Biochemist: A phenylalanine on a helix lined with glutamates marks this site on the lasso peptide biosynthesis PqqD family chaperone from Metabacillus fastidiosus.

The target sequence is: MEQILELPLNTQIVRSEGFVASDMDGEKVMMSIANGKYYNLGETGGVIWDFLQSPVSINQIVTKLMSEYDVEERVCREEVLSFLVLLYKEGLVKTNQKEDR

The starting antibody Fv is: VH: EVQLQQSGAELVKAGASVKLSCPASGLTSKRYAMHWVKQRPEQGLEWIGRIKPSNGKTKFDPKFQGKATITADTSSNTAYLQLSSLTSEDTAVYYCARQFFYSLYYWGQGTTLTVSS VL: DIQMTQSSSSFSVSLGDRVTITCKATEDDFAYLAWYQQKPGSAPRLLISGISFLKTGVPSRFSGSGSGKDYTLSITSLQTEDVATYYCQQQFARTGTFGGGTKLEIK

Structure prediction before any mutation:
């Protein structure tokens, strides 16, 4: 079967290939090379996207964001998880556990 | 914990201006966006605009351009909404809300503005 | 700019009902969509972010789904405390407009 709605906290996550990215007015805008589809990840999504050029865990992403934003850890984890699930469903990121899908 | 404690209710005459405040506690960083949301009696939520205090940049819903001004004082962690040329249409509750990521996660209690003739 | 439309302004409901509230976006961008609950006299409360991610403390009878331009908030087995107005908001790096709201009322 296919997707997971929640990612385990120790899962390593890395961005998928095949996208061209640009910073526009502090926001990350990306295009799929294969189909020309556009994605605007905004400011915070852009910070995460840049961090995902190497495999990182959810905990590492949370630590990164809490160093840059005043946010409670619980709130940060909730928003990071929801964002990563959306990216995973769109094929923008992949995990070490299910790389051949 | 982030808390937004909005200023108290205001009664202001038509034609005047008012400045509502949204001081925040628990914040030490300038990296966020603060939003203002209008709600007239028994009506829905209307997004007014937001400010990013780190660079002072604002965005507004077009129907509030010329009506609303949003500013921030980073030294006091306070955002402000100024409304000009008040009419009865401006009678509403005004919320400030702090964005984290893409969601308005932290909300003030709202300030009731009543515009009298 | 993105606009959000909620097709029903109110529903008359009974306790225990399954209730489905819909929200349509004007554009099919990569979307981050949130649902808020507002009870009379209170500020809105974030229920769901990321289309389907339930926030801590929100009962499991709430769920969110959707894709493209069409999104839903579902409540299974409605409780009295769920009587409120529900708003969607799409905040995809642009202006944060709200849907018009859907009010639930007990029959």
């Amino acid at each position: 079967m296919e997707q997971i709605l929640e990612l385990p906290l120790n899962t390593q996550i890395v961005r998928s290939e095949g996208f061209v990215a640009s910073d526009m007015d502090g926001e990350k805008v990306m295009m799929s090379i294969a189909n020309g589809k556009y994605y605007n990840l905004g400011e915070t999504g852009g910070v995460i996207w840049d961090f995902l050029q190497s495999p990182v865990s959810i905990n590492q992403i949370v630590t990164k964001l809490m160093s840059e934003y005043d946010v409670e850890e619980r709130v940060c984890r909730e928003e990071v998880l929801s964002f990563l699930v959306l990216l995973y469903k769109e094929g923008l990121v992949k995990t070490n556990q299910k790389e051949d899908r | 914990e982030v808390q937004l404690q909005q200023s108290g209710a205001e009664l202001v005459k038509a034609g005047a201006s008012v400045k509502l405040s949204c001081p925040a506690s628990g914040l030490t960083s300038k990296r966020y966006a603060m939003h203002w949301v209008k709600q007239r009696p028994e009506q829905g939520l209307e997004w007014i605009g937001r400010i990013k205090p780190s660079n002072g940049k604002t965005k507004f819903d077009p129907k509030f351009q010329g009506k609303a001004t949003i500013t921030a004082d980073t030294s006091s962690n306070t955002a402000y909404l100024q409304l000009s040329s008040l009419t009865s249409e401006d009678t509403a509750v005004y919320y400030c809300a702090r964005q984290f990521f893409y969601s308005l996660y932290y909300w003030g209690q709202g300030t009731t503005l009543t515009v009298s003739s | 700019d993105i606009q959000m439309t909620q097709s029903s302004s109110s529903f008359s409901v009974s306790l225990g009902d399954r209730v489905t509230i819909t929200c349509k976006a004007t554009e099919d961008d990569f979307a981050y969509l949130a649902w808020y609950q507002q009870k009379p006299g209170s500020a809105p409360r974030l229920l769901i972010s990321g289309i389907s991610f339930l926030k801590t403390g929100v009962p499991s009878r709430f769920s969110g789904s959707g894709s493209g331009k069409d999104y839903t908030l579902s409540i299974t087995s409605l409780q009295t405390e769920d009587v409120a107005t529900y708003y969607c908001q799409q905040q995809f790096a642009r202006t944060g407009t709200f849907g018009g709201g859907t009010k639930l009322e007990i029959k």

Structural biologist: Every structure and binding effect here comes from a computational prediction of the interface, not from measurement. Binder residues carry VH or VL, numbered sequentially along each chain; unlabelled residues belong to the target.

Biochemist: What does the first trial, VH S29T with VH F101Y, do?

Structural biologist: It is predicted to bind worse than the starting design. VH 29 makes no steady contact either way. In CDR-H3, the tyrosine keeps the phenylalanine's contacts with T44, I48, E79 and F83 but loses V80. Its hydroxyl may suit this largely nonpolar pocket poorly, though the mutations aren't tested separately.

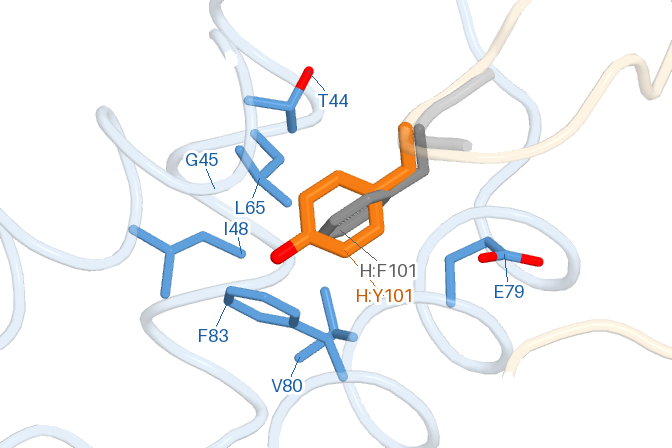
VH F101Y, with the old side chain gray, the new one orange, and target residues including T44, I48 and F83 blue. Here and below, any dashes link polar atoms that lie close in one sampled model; a bond that most other predictions lack is treated as absent in the text.

Biochemist: And VH Y106F with VL F53R?

Structural biologist: Predicted binding is about the same. VH 106 only grazes the target to begin with. The arginine replaces ring packing against S82 with a hydrogen bond and reaches E78, while VL K55 loses its salt bridges to E78 and E79. Only improvements carry forward, so the starting design remains the parent.

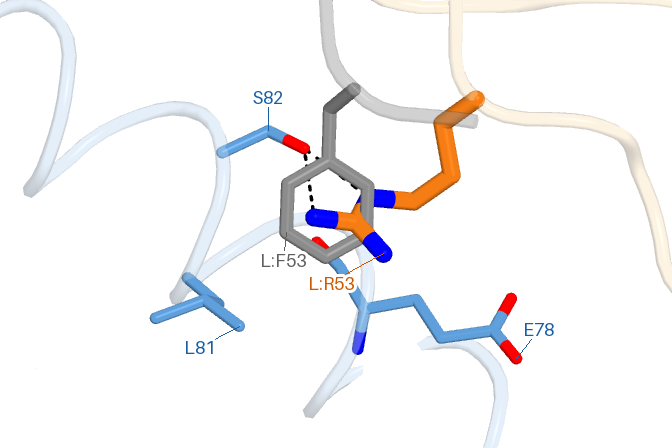
VL F53R beside target E78, L81 and S82.

Biochemist: What about VH T28D and VL T56Q?

Structural biologist: They leave predicted stability essentially unchanged. The aspartate just brushes D70. The longer glutamine gives up the threonine's hydrogen bonding to E78 and bonds to R74 instead, plausibly an even exchange.

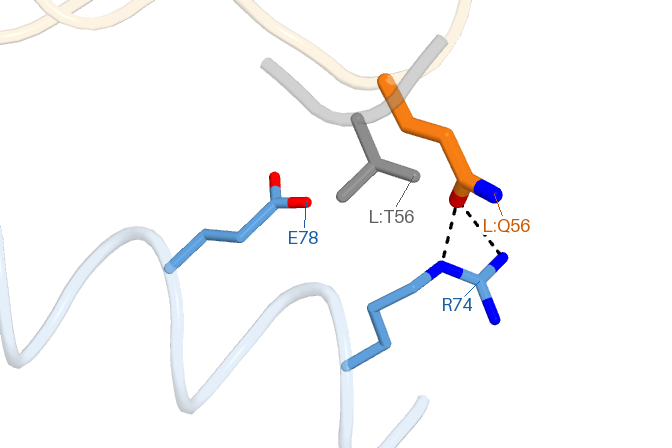
VL T56Q with target R74 and E78.

Biochemist: How does VH R31K with VL A31L fare?

Structural biologist: It is predicted to bind much like the parent. The lysine keeps the E68 salt bridge and Y69 packing, loses the bridge to E43, and adds a backbone hydrogen bond to E68. VL 31 loses only a glancing contact with L86.

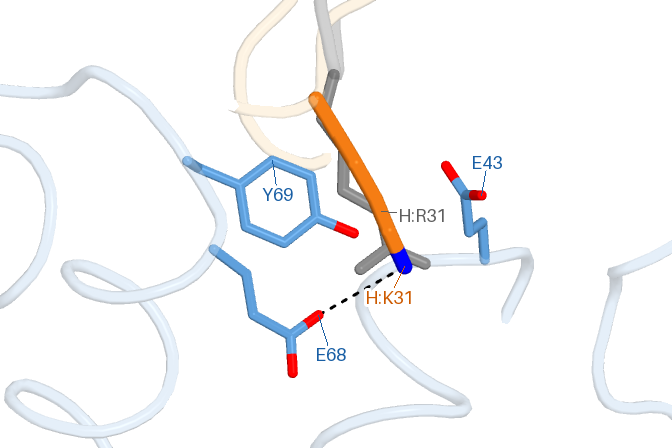
VH R31K near target E43, E68 and Y69.

Biochemist: What happens with VH Y32D and VL Y32Q?

Structural biologist: This pair is predicted to bind better and becomes the parent. VH Y32 has no steady contact, whereas the aspartate lies against Y69 and D70 and hydrogen-bonds to the D70 backbone. The glutamine trades packing against F83 and L86 for a hydrogen bond to the N40 backbone. Smaller polar groups may fit better beside these stretches of backbone, but neither mutation can take the credit alone.

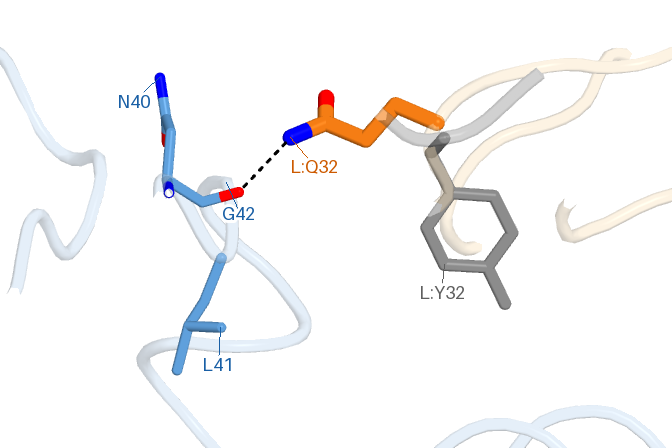
VL Y32Q near target N40, L41 and G42, with the old binder laid onto the new pose.

Biochemist: From there, VH F100H with VL F53Y?

Structural biologist: That is predicted to destabilize the complex. VH F100 nestles among Y69, V71, V75, C76 and E79; the more polar histidine keeps only V71 and bonds to the D70 backbone. Neighbouring VH F101 also loses I48 and F83. The VL tyrosine keeps S82 and swaps L86 for E78. I suspect the lost CDR-H3 packing.

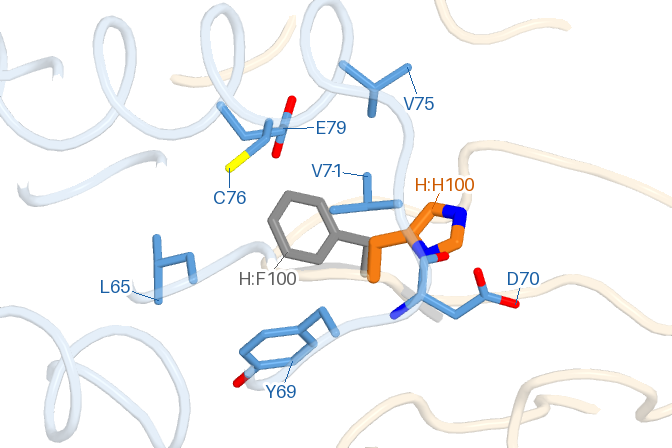
VH F100H among target Y69, D70, V71, V75, C76 and E79.

Biochemist: And VH Y102W with VL R94K?

Structural biologist: The design is predicted to bind worse. Tryptophan still rests against L41 and F83 but lacks the tyrosine's hydrogen bond to the L41 backbone. In CDR-L3, the lysine loses the arginine's salt bridge to D25 despite keeping its charge. Either loss could matter.

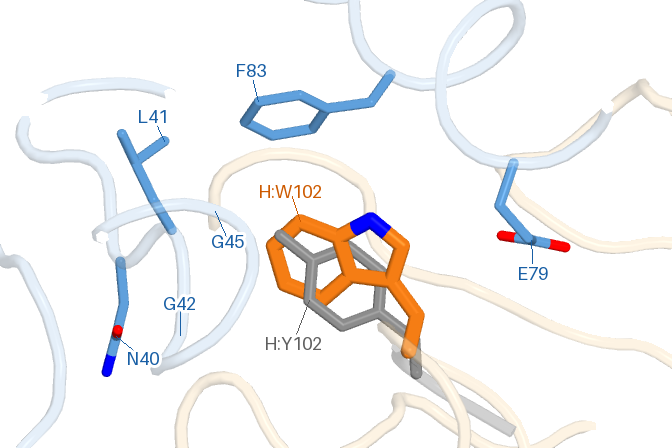
VH Y102W beside target L41, G42 and F83.

Biochemist: What about VH Y102R, paired with VL D29F?

Structural biologist: No real change in binding is predicted. Arginine loses the L41 contacts but stays against F83, forms a salt bridge with E79 and hydrogen-bonds to S82. VL 29 goes from skimming N40 to resting against Y38. These new contacts may compensate.

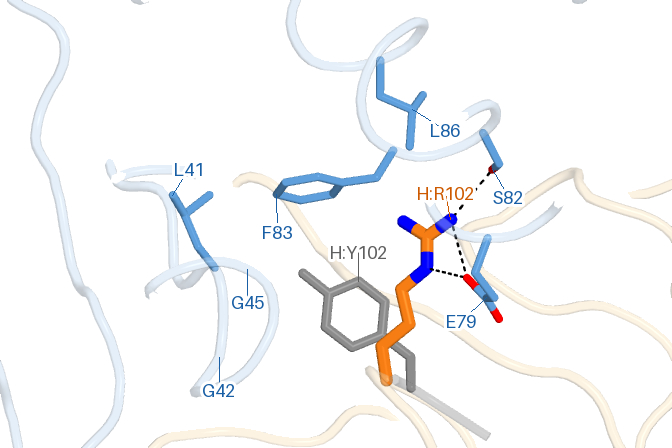
VH Y102R with target L41, E79, S82 and F83.

Biochemist: How about VH F100Y and VH Y105R?

Structural biologist: Together they are predicted to destabilize the complex. The pose shifts, and VH Y100 keeps V71 and V75 and bonds to the E72 backbone, but leaves Y69, C76 and E79. VH Y105 lies against V75 and hydrogen-bonds to E79, whereas the arginine finds no steady partner, even on this acidic surface.

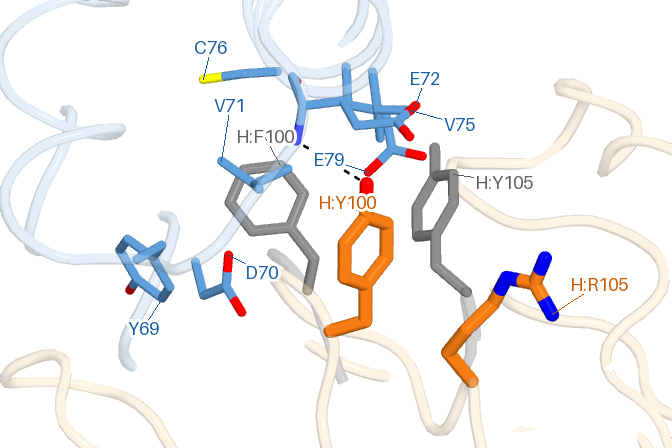
VH F100Y and VH Y105R near target V71, E72, V75 and E79.

Biochemist: What does VH F100L with VH F101E give?

Structural biologist: A design predicted to bind far worse. The leucine merely grazes D70, abandoning the phenylalanine's pocket. The glutamate loses I48 and F83 and brings its negative charge close to E79, and the pose shifts. Lost packing and repulsion probably compound each other.

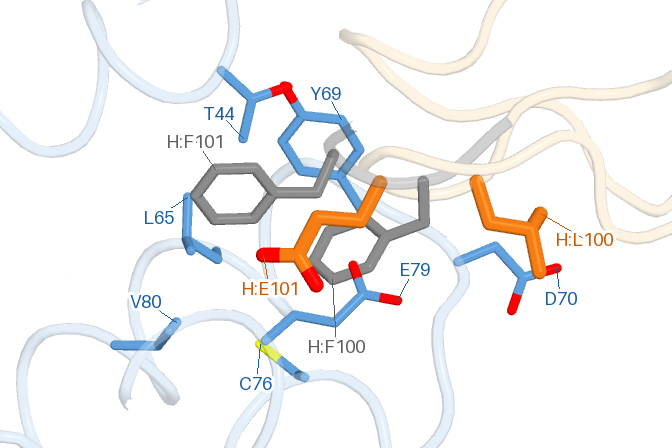
VH F100L and VH F101E with target T44, D70, C76 and E79.

Biochemist: And VH Y105H with VL R94G?

Structural biologist: They are predicted to stabilize the complex, and both join the parent. Histidine preserves the tyrosine's packing against V75 and E79 and its hydrogen bond to E79. Glycine gives up the D25 salt bridge, but its backbone bonds to E27, perhaps helped by its flexibility, and VL F30 regains a contact with E90. So that salt bridge seems dispensable, though which mutation drives the gain is unresolved.

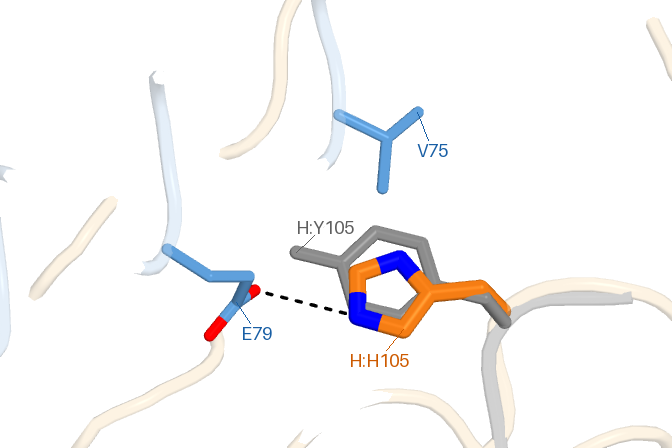
VH Y105H beside target V75 and E79.

Biochemist: On that parent, what of VH F101M and VL Q91N?

Structural biologist: Predicted binding holds about level. Methionine, flexible and nonpolar, retains T44, I48, E79 and F83, although V80 drops away. VL 91 has no steady contact before or after.

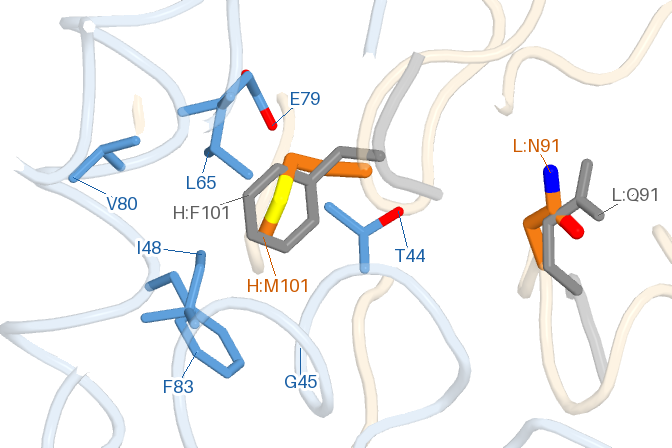
VH F101M and VL Q91N, with target T44, I48, V80 and F83.

Biochemist: And VH F101L with VL F53T?

Structural biologist: Again, little change in stability is predicted. Leucine keeps T44, E79 and F83 without reaching I48 or V80. Threonine stays against S82 and adds a hydrogen bond to it. VH 101 seems to need nonpolar character more than an aromatic ring.

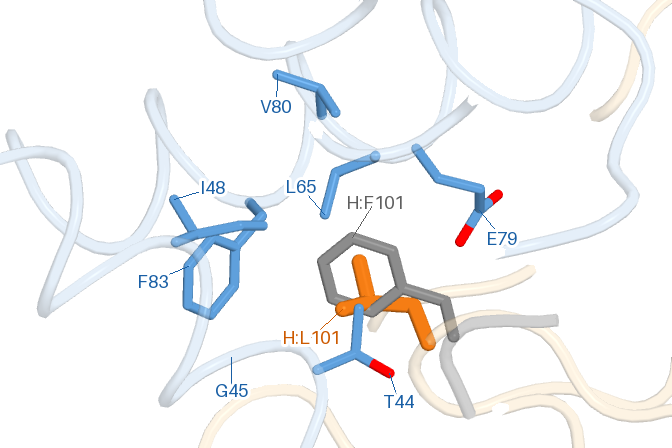
VH F101L among target T44, I48, E79 and F83.

Biochemist: What happens with VL A31F and VL F53H?

Structural biologist: They are predicted to leave binding about where it is. The alanine hardly reaches L86, while phenylalanine spreads across Y39, L41, F83, L86 and L87. Histidine keeps the S82 contact. VL F30 already covers that hydrophobic patch and now loses L41, so the added ring may be largely redundant.

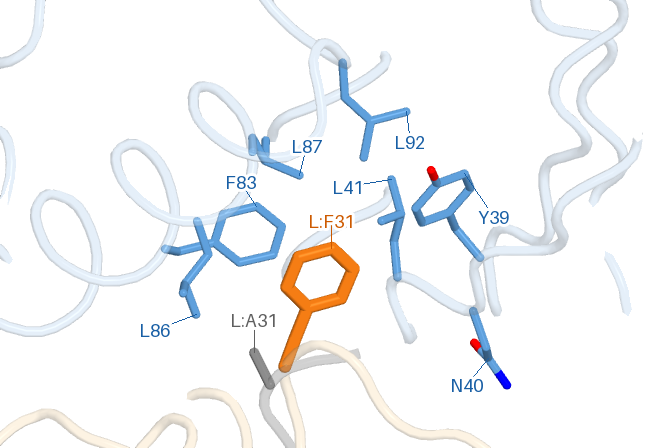
VL A31F with target Y39, L41, F83, L86 and L87.

Biochemist: How does VH F100W with VH Y102L do?

Structural biologist: It is predicted to bind worse. Tryptophan keeps most of the phenylalanine's partners, losing V75 and adding T44 and L65. Leucine loses the L41 backbone hydrogen bond and F83 packing, and only skims L41 and G42. That loss is a plausible cause, although the bulkier tryptophan may contribute.

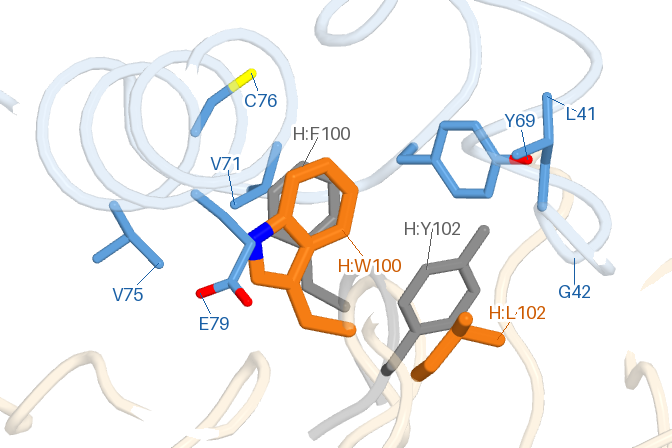
VH F100W and VH Y102L near target L41, G42, Y69, V71 and E79.

Biochemist: What about VH Y106N with VL F30K?

Structural biologist: That trial is predicted to destabilize the complex severely. VL F30 covers Y39, L41, F83, L86, L87, E90 and L92. Lysine keeps only E90, forming a salt bridge, and sits near the like charge of K37. The pose shifts. VH 106 loses only faint contacts, so the uncovered hydrophobic patch is the likelier cause.

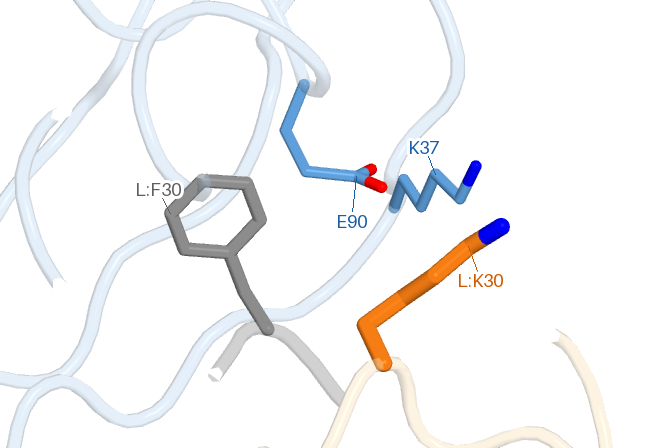
VL F30K near target K37 and E90, with the old binder laid onto the new pose.

Biochemist: And VH F100K with VL F53Y?

Structural biologist: This design is predicted to bind far worse. Lysine bonds to the D70 backbone but loses all the phenylalanine's packing, and forms no salt bridge. The tyrosine keeps S82 and adds E78 and L81, apparently too little to offset the vacated pocket.

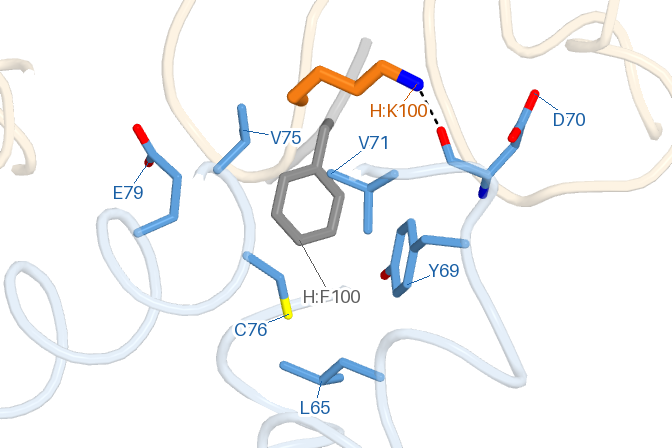
VH F100K among target Y69, D70, V71, C76 and E79.

Biochemist: Which design comes out best overall?

Structural biologist: The one carrying VH Y32D, VH Y105H, VL Y32Q and VL R94G. It is predicted to bind better than the start, with a confidently modelled interface.

Its sequence is: VH: EVQLQQSGAELVKAGASVKLSCPASGLTSKRDAMHWVKQRPEQGLEWIGRIKPSNGKTKFDPKFQGKATITADTSSNTAYLQLSSLTSEDTAVYYCARQFFYSLHYWGQGTTLTVSS VL: DIQMTQSSSSFSVSLGDRVTITCKATEDDFAQLAWYQQKPGSAPRLLISGISFLKTGVPSRFSGSGSGKDYTLSITSLQTEDVATYYCQQQFAGTGTFGGGTKLEIK

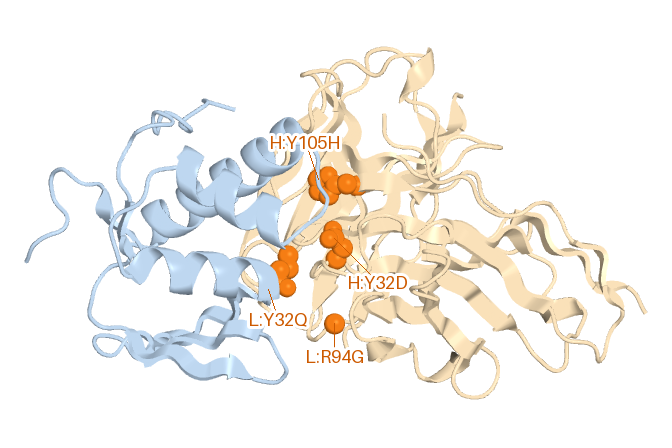
The whole final complex, with the target pale blue, the binder pale orange and side chains that differ from the start as orange spheres.

Biochemist: So what does this target want from a binder?

Structural biologist: The predictions favor hydrophobic anchors surrounded by polar contacts, though paired mutations make each assignment an inference. They favor phenylalanine at VH 100, against Y69, V71 and C76, and at VL 30, over L41, F83 and L87. VH 101 suits a nonpolar side chain, whether phenylalanine, methionine or leucine. VH 102 does best when it both touches F83 and makes a hydrogen bond, as tyrosine and arginine do.

Around that core, they favor aspartate at VH 32 with glutamine at VL 32, both bonding to target backbone, and histidine at VH 105 with glycine at VL 94. VL 53 tolerates arginine, threonine or histidine beside S82. They disfavor polar replacements at VH 100, VH 101 and VL 30, and charged ones most of all: even on this acidic target, lysine is a poor substitute for a well-packed ring.